The surface covered by this binder on a Streptomyces phospholipase consisted mainly of one face of a helix near the target's C-terminus, together with a neighbouring tryptophan and a proline-rich loop. The binder was a 79-residue miniprotein that laid two helices across it.

Target sequence: MRERADFLMARTYREFPAYARQREEPFDWDTDGCSPPTPRSWARAFQDACVIHDFGYRNYGGQRLRLDPTEARRKSIDDRLLEEMLRICTDRPGTLPNCPGTARTMYQVVRLYGGSAFNGA

Starting binder: GKVSKKLIKEIKDKFKEEEEKQFKIVDLLTEISNLLSKNGVKTKKLRKKLAEKHIKGFLKLESYEQLVMDFIKKVNGEN

Backbone model:
Amino acid sequence: MRERADFLMARTYREFPAYARQREEPFDWDTDGCSPPTPRSWARAFQDACVIHDFGYRNYGGQRLRLDPTEARRKSIDDRLLEEMLRICTDRPGTLPNCPGTARTMYQVVRLYGGSAFNGA
Amino acid sequence: GKVSKKLIKEIKDKFKEEEEKQFKIVDLLTEISNLLSKNGVKTKKLRKKLAEKHIKGFLKLESYEQLVMDFIKKVNGEN
Repeated sequence: MRERADFLMARTYREFPAYARQREEPFDWDTDGCSPPTPRSWARAFQDACVIHDFGYRNYGGQRLRLDPTEARRKSIDDRLLEEMLRICTDRPGTLPNCPGTARTMYQVVRLYGGSAFNGA
Repeated sequence: GKVSKKLIKEIKDKFKEEEEKQFKIVDLLTEISNLLSKNGVKTKKLRKKLAEKHIKGFLKLESYEQLVMDFIKKVNGEN
């Protein structure tokens, strides 16, 4: 299970949707996109990256499968979010003013706020 | 007598340096929040307030950068 989740987490935002549509069991495929407190424009710009991040949190984190509910794993999942947001900025350069700066700030917001969601509290 | 592309880059780099300082403080705040959680403190409200403050700081820095860049555009006649 963890090896398969690791493979899925390594997919780019372009590749991940094809896997997500399969809804492979036993994984949790639910997603809220980029949840508050982020501005709506950031959420729209980075939604495809946030879908992968939600998969990581929901499956590695503290409530469902608990594949690796550690801070080291949470950081790894957050790092993957940054990688994909920066890829979106490169692929869609007009998405936001200063898109890379926004991606880095979004990453830091997730570092600051995401611990409760990851752990299930 | 206009602001060169090289000087514009130097100015943008200074704003980027300030952003990188925020990364270091965020790492510290994350460690503190995790420490509180490990000791049984509910940290959801604290984490939310820290995230909101960080967003506001970024938006403020972006606003100052835009004001400077708009001024440079006027100097360069670019409107």

All structures and outcomes here were computed rather than measured, so each verdict on binding is a prediction drawn from a modelled interface.

At the start, F23, V26, L29 and T30 on the binder's first helix lay along target R104, Q108, R111 and L112. On its second helix, R47, K48 and A51 gathered around target Y113, while I55 and F58 met target W42. Each mutant was made from and compared with the reference, meaning the best design up to that point.

E20Q+I55L ranked far worse than the starting design. Binder position 20 had no steady target contact with either side chain. Leucine at 55 kept target W42 and V109 but traded T38 for P37, and nearby binder F58 lost W42. Moving the side chain's branch point may have disturbed this hydrophobic cluster, although the two replacements were not separated.

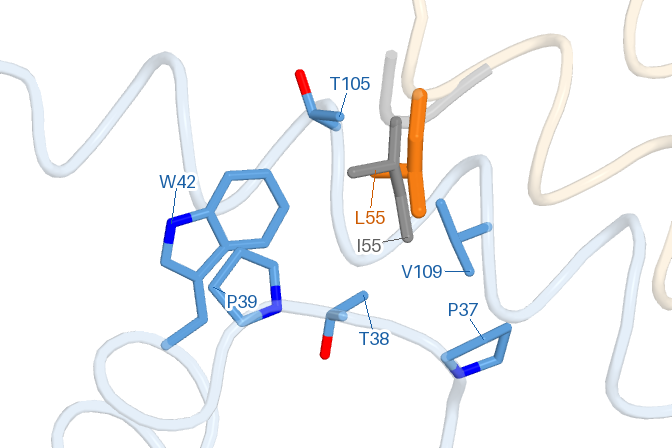
I55L beside target P37, T38, W42 and V109, with the old side chain gray, the new one orange and target residues blue. These views use one predicted model apiece and draw its polar contacts as dashes; the discussion ignores those that don't recur across predictions.

N34D+F58Y outperformed the starting design in silico by a wide margin and became the reference. On the first helix, aspartate at 34 gave up the hydrogen bond and packing that asparagine had with target E71. Tyrosine at 58 preserved the ring's contacts with target W42, G101, T102 and T105 and added hydrogen bonds to N98 and T102. Those bonds offered a tempting explanation, but the pair could not show which replacement mattered.

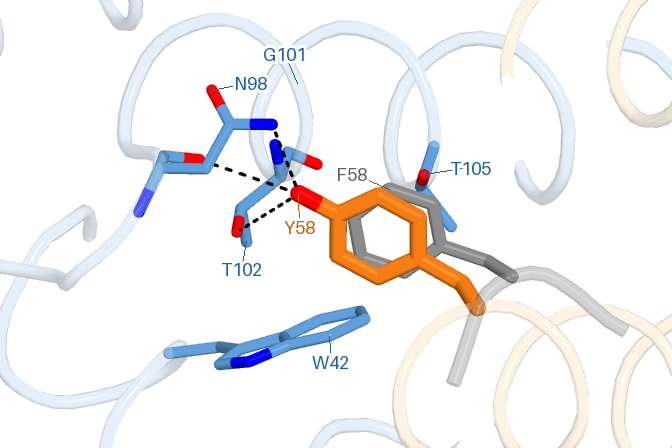
F58Y among target W42, N98, G101, T102 and T105.

E52Q+H54N was predicted to be severely damaging. On the second helix, E52 had only grazed target P37, whereas H54 had rested on target T105 and hydrogen-bonded to Q108. The mutant could not be placed reliably on the target. The smaller asparagine may have been unable to do both of histidine's jobs.

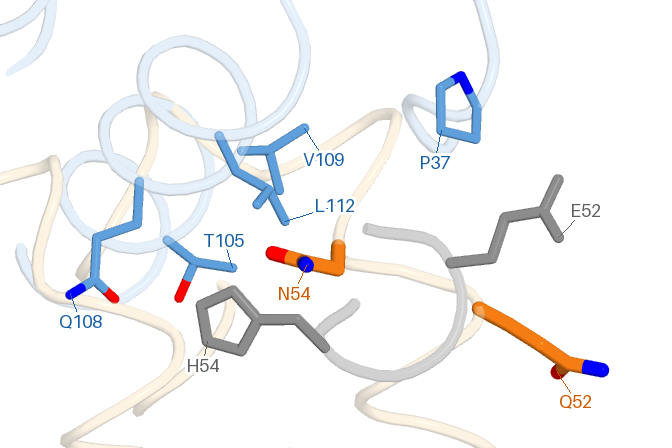
H54N and E52Q, overlaid on the reference pose, near target P37, T105 and Q108.

With F23Q+Y58S, computed binding went down sharply. Binder F23 had covered target R104, T105 and Q108, and binder Y58 had filled the space by target W42 and T102. No dependable bound arrangement emerged, plausibly because both helices had exchanged a broad aromatic surface for a smaller polar group.

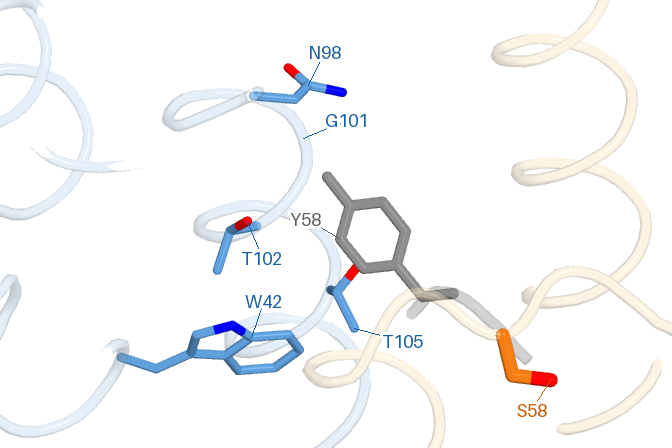
Y58S, superimposed on the reference pose, with target W42, N98, T102 and T105.

E20D+K44G also ranked far below the reference. There, binder E20 had formed a salt bridge with target R104, and binder K44 had brushed target Y113, S116 and A121. The mutant's placement was uncertain. Aspartate's shorter reach and glycine's tendency to loosen a helix were both possible causes.

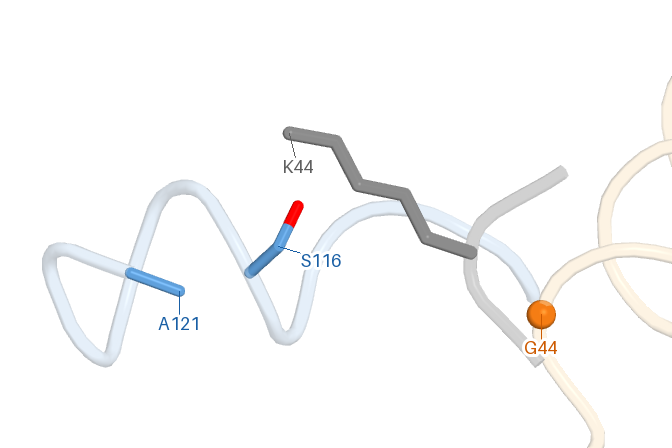
K44G next to target S116 and A121.

E52Q+L59I underperformed heavily in silico. Both second-helix positions kept their roles, with 52 skimming target P37 and 59 lying against target W42. Elsewhere, binder E19, T30 and A51 lost their respective contacts with target N98, L112 and V109. That suggested a shift in the overall fit, which the local contacts did not explain.

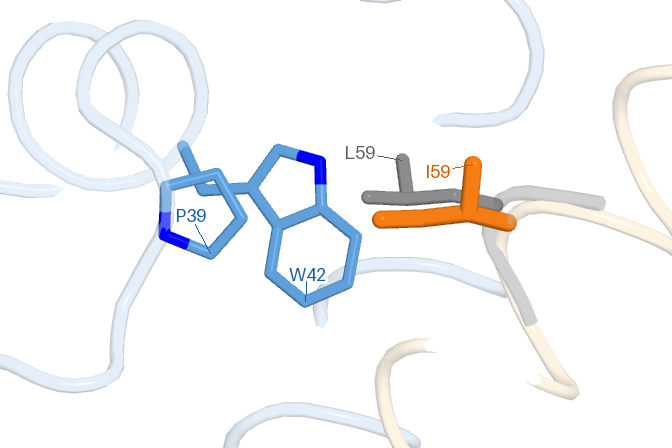
L59I beside target P39 and W42.

For R47Y+K48W, the prediction was a large loss of binding. Binder R47 had hydrogen-bonded to the backbone of target L112 and lain against L112 and Y113, with binder K48 also touching that tyrosine. No trustworthy complex was obtained. Two bulky rings were probably poor substitutes for slender, flexible side chains here.

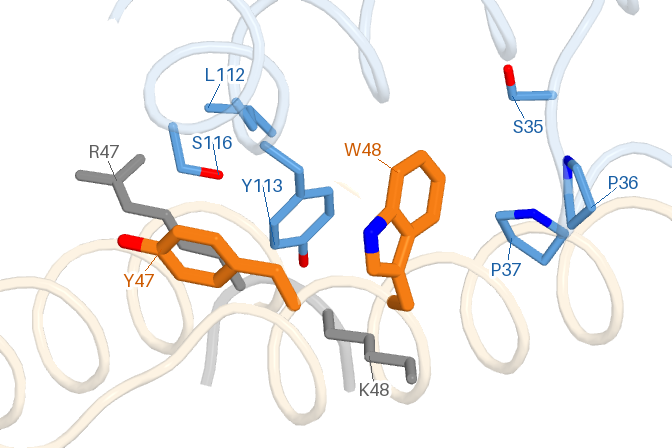
R47Y and K48W near target P37, L112, Y113 and S116.

T30I+L50I ranked much worse. These positions, one on each binder helix, touched target L112 both before and after replacement. The only contact lost was between binder R47 and target Y113, which hardly accounted for so large a drop.

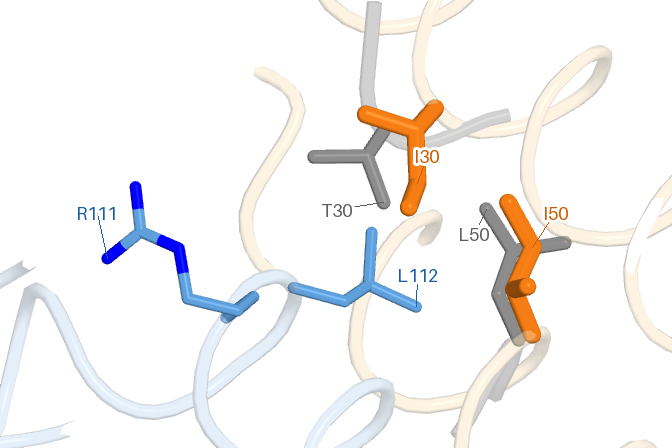
T30I and L50I with target R111 and L112.

F23Y+R47I sent computed binding far down. It added a hydroxyl to the ring lying on target R104, T105 and Q108, and removed the arginine that bonded to the backbone of target L112. Isoleucine's side chain cannot donate a hydrogen bond, but without a reliable model of the complex, neither replacement could be singled out.

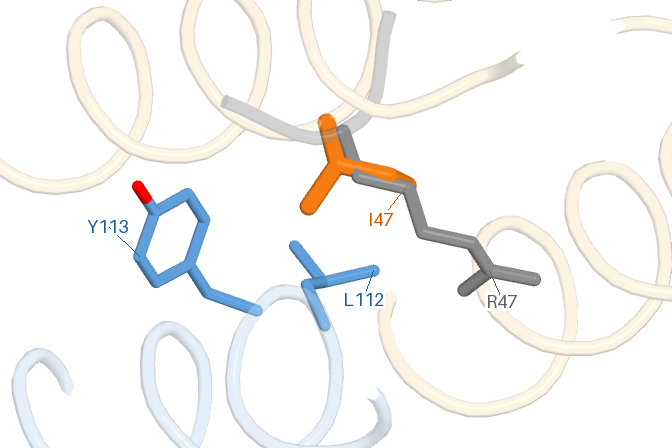
R47I facing target L112 and Y113.

D27N+R47Y was predicted to be highly damaging. On the first helix, D27 had hydrogen-bonded to target Q108, and asparagine removed its charge. Tyrosine again displaced the arginine beside target L112 and Y113, and again the binding mode was unresolved. The repeat cast suspicion on R47Y, though it was never tried alone.

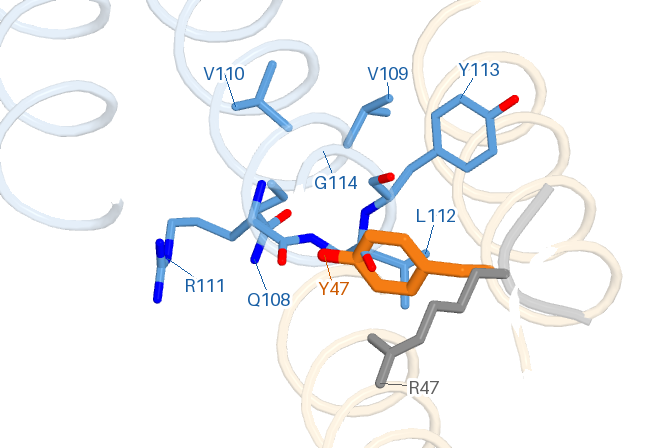
R47Y, laid onto the reference pose, along target Q108 through G114.

R47M+I55L fell far behind the reference in the ranking. Methionine still touched target L112 but lost the backbone hydrogen bond and the contact with Y113. Leucine at 55 retained target P39 and W42 while losing P37 and V109. Hydrophobic character alone appeared insufficient to reproduce the original fit.

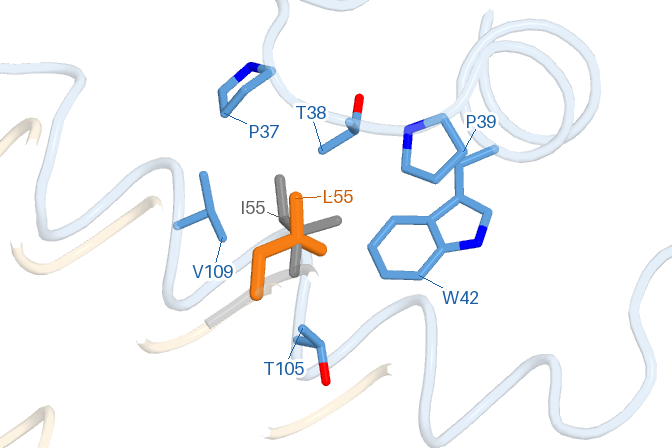
I55L amid target P37, P39, W42 and V109.

Y58F+E62Q ranked better and became the new reference, with N34D carried along. Phenylalanine gave up the tyrosine's hydrogen bonds but packed against target W42, N98, G101, T102 and T105. Further along the second helix, glutamine at 62 stayed on target P97 while losing glutamate's bond to the N98 backbone, and binder F23 gained target G101.

The tyrosine's hydrogen bonds were therefore dispensable, at least alongside Q62. Removing a charge at 62 may have lowered the cost of shedding water at the interface, but that effect was not isolated.

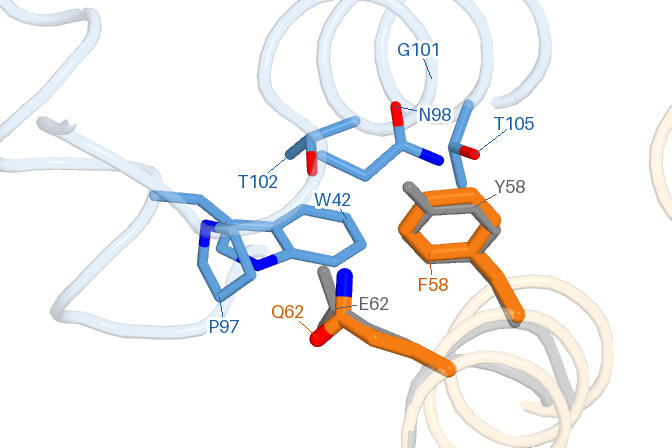
Y58F and E62Q with target W42, P97, N98 and T102.

E52F+F58T greatly underperformed this new reference in silico. A ring replaced the glutamate beside target P37, while the ring between target W42 and the main target helix shrank to threonine. The mutant found no convincing position, perhaps because bulk at 52 could not make up for space vacated at 58.

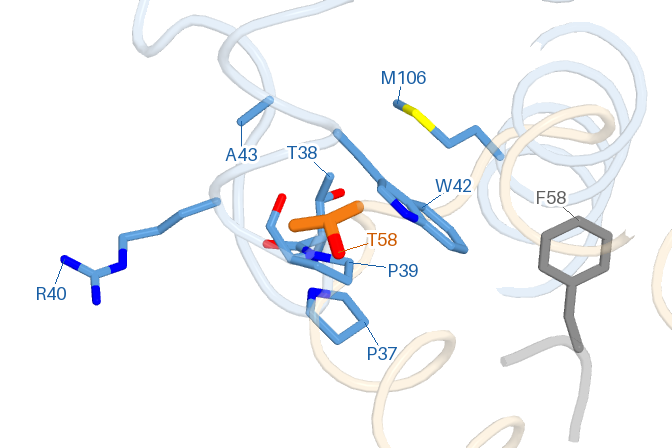
F58T, overlaid on the reference pose, with target P37, P39, W42 and M106.

Computed binding dropped steeply with E19S+L50D. Binder E19, on the first helix, had hydrogen-bonded to target N98, and binder L50 had leaned on target L112. The new contacts could not be established. Serine was probably too short for the bond, and aspartate would have brought a charge against a hydrophobic neighbour.

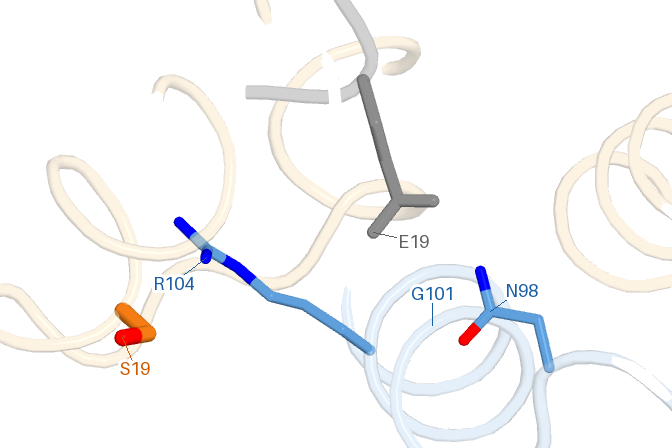
E19S, placed on the reference pose, near target N98, G101 and R104.

R47L+Q62L ranked far worse. Leucine at 47 kept the packing on target L112 and Y113 but lacked the backbone hydrogen bond, while position 62 went from resting on target P97 to only glancing off P97 and N98. Binder T30 and L50 also lost target L112, and binder F58 lost target N98. As with the other replacements at 47, this was consistent with arginine supplying more than packing.

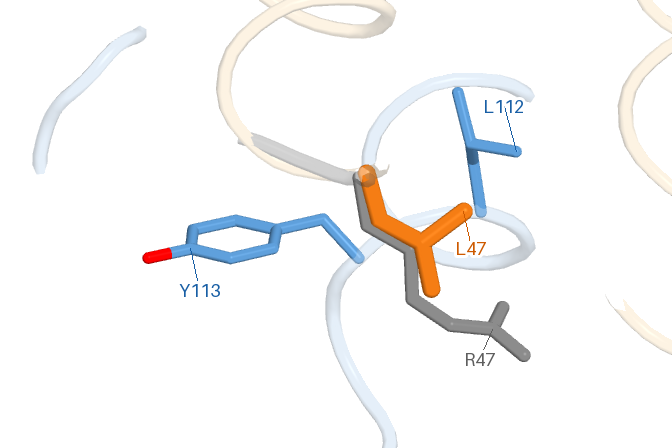
R47L beside target L112 and Y113.

F23Q+I55M underperformed in silico. Glutamine at 23 held on to target Q108, including through its backbone hydrogen bond, but lost the ring's contacts with G101, R104 and T105. Methionine at 55 kept target P37, W42 and V109 but not P39. The salt bridge from binder E20 to target R104 also disappeared, so thinner coverage was a likely cause.

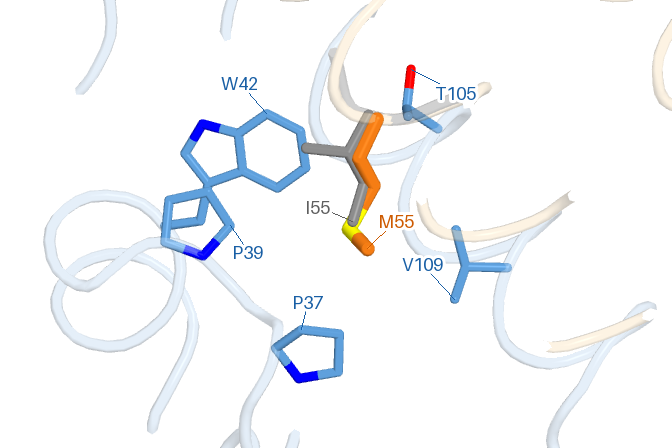
I55M among target P37, P39, W42 and V109.

K48L+H54L was predicted to be strongly damaging. Binder K48 had lain on target Y113, and binder H54 had linked target T105 and Q108. No reliable complex remained to inspect. Leucine cannot replace histidine's hydrogen bond, and together with the asparagine mutant, this suggested that both shape and polarity mattered at 54.

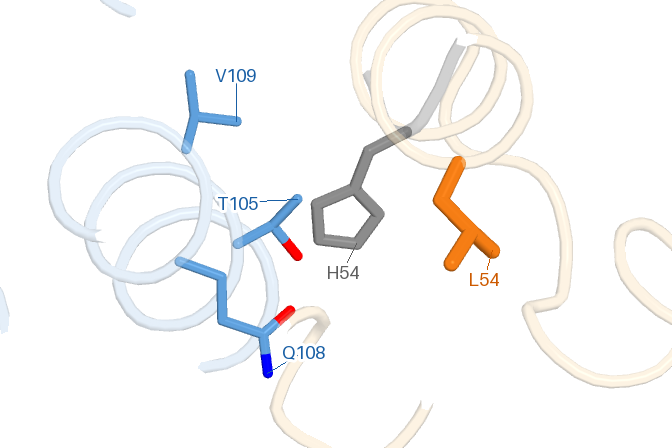
H54L next to target T105, Q108 and V109.

E19Q+A51F ranked worse than the reference. Glutamine at 19 preserved the hydrogen bond to target N98, and phenylalanine at 51 added target Y113 to alanine's contact with V109. However, binder K44 lost target S116 and binder I55 lost target P37. The larger side chain may have nudged the second helix out of place.

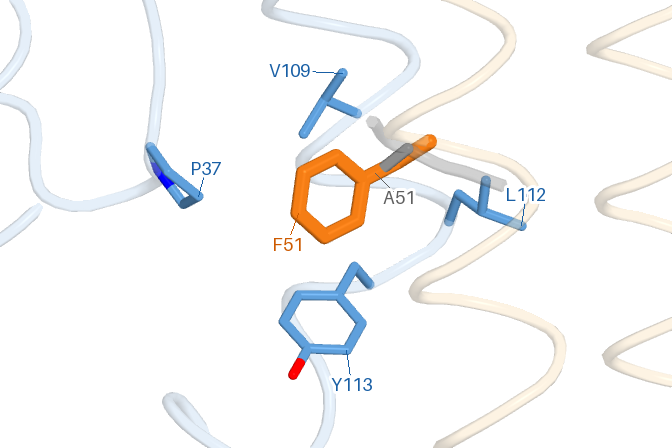
A51F with target P37, V109, L112 and Y113.

The best design overall came from the Y58F+E62Q mutant, and its sequence was: GKVSKKLIKEIKDKFKEEEEKQFKIVDLLTEISDLLSKNGVKTKKLRKKLAEKHIKGFLKLQSYEQLVMDFIKKVNGEN

It ranked far better than the start and had a confidently modelled interface. Because position 58 had returned to phenylalanine, the net change was just N34D+E62Q. Neither replacement was tested alone, and D34 had no steady target contact, so the contacts left much of the predicted gain unexplained.

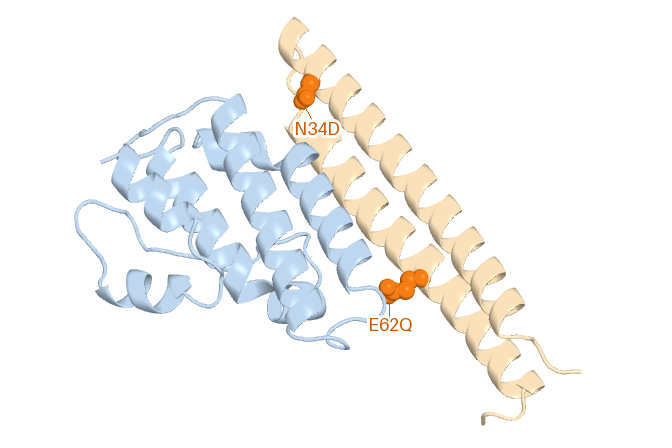
The whole final complex, with the target pale blue, the binder pale orange and the N34D and E62Q side chains as orange spheres.

For this target, the predictions favored a closely fitted hydrophobic centre. That meant aromatic rings at binder 23 and 58, the first spread over target G101, R104, T105 and Q108, and the second (phenylalanine or tyrosine) beside target W42. They also favored isoleucine at 55 between the target's proline loop, W42 and V109, leucines at 50 and 59 against target L112 and W42 respectively, and a small alanine at 51.

Around that centre, they preferred polar side chains with the reach to meet specific target partners: R47 to the L112 backbone, H54 and D27 to Q108, E19 to N98 and E20 to R104. Aspartate at 34 and glutamine at 62 were best kept together. Since every mutant carried two replacements, these preferences remained inferences. On that footing, the predictions argued against shrinking the aromatic rings, making 47 or 54 hydrophobic, putting charge at 50 or bulk at 51, introducing glycine into the second helix, and treating leucine and isoleucine as interchangeable.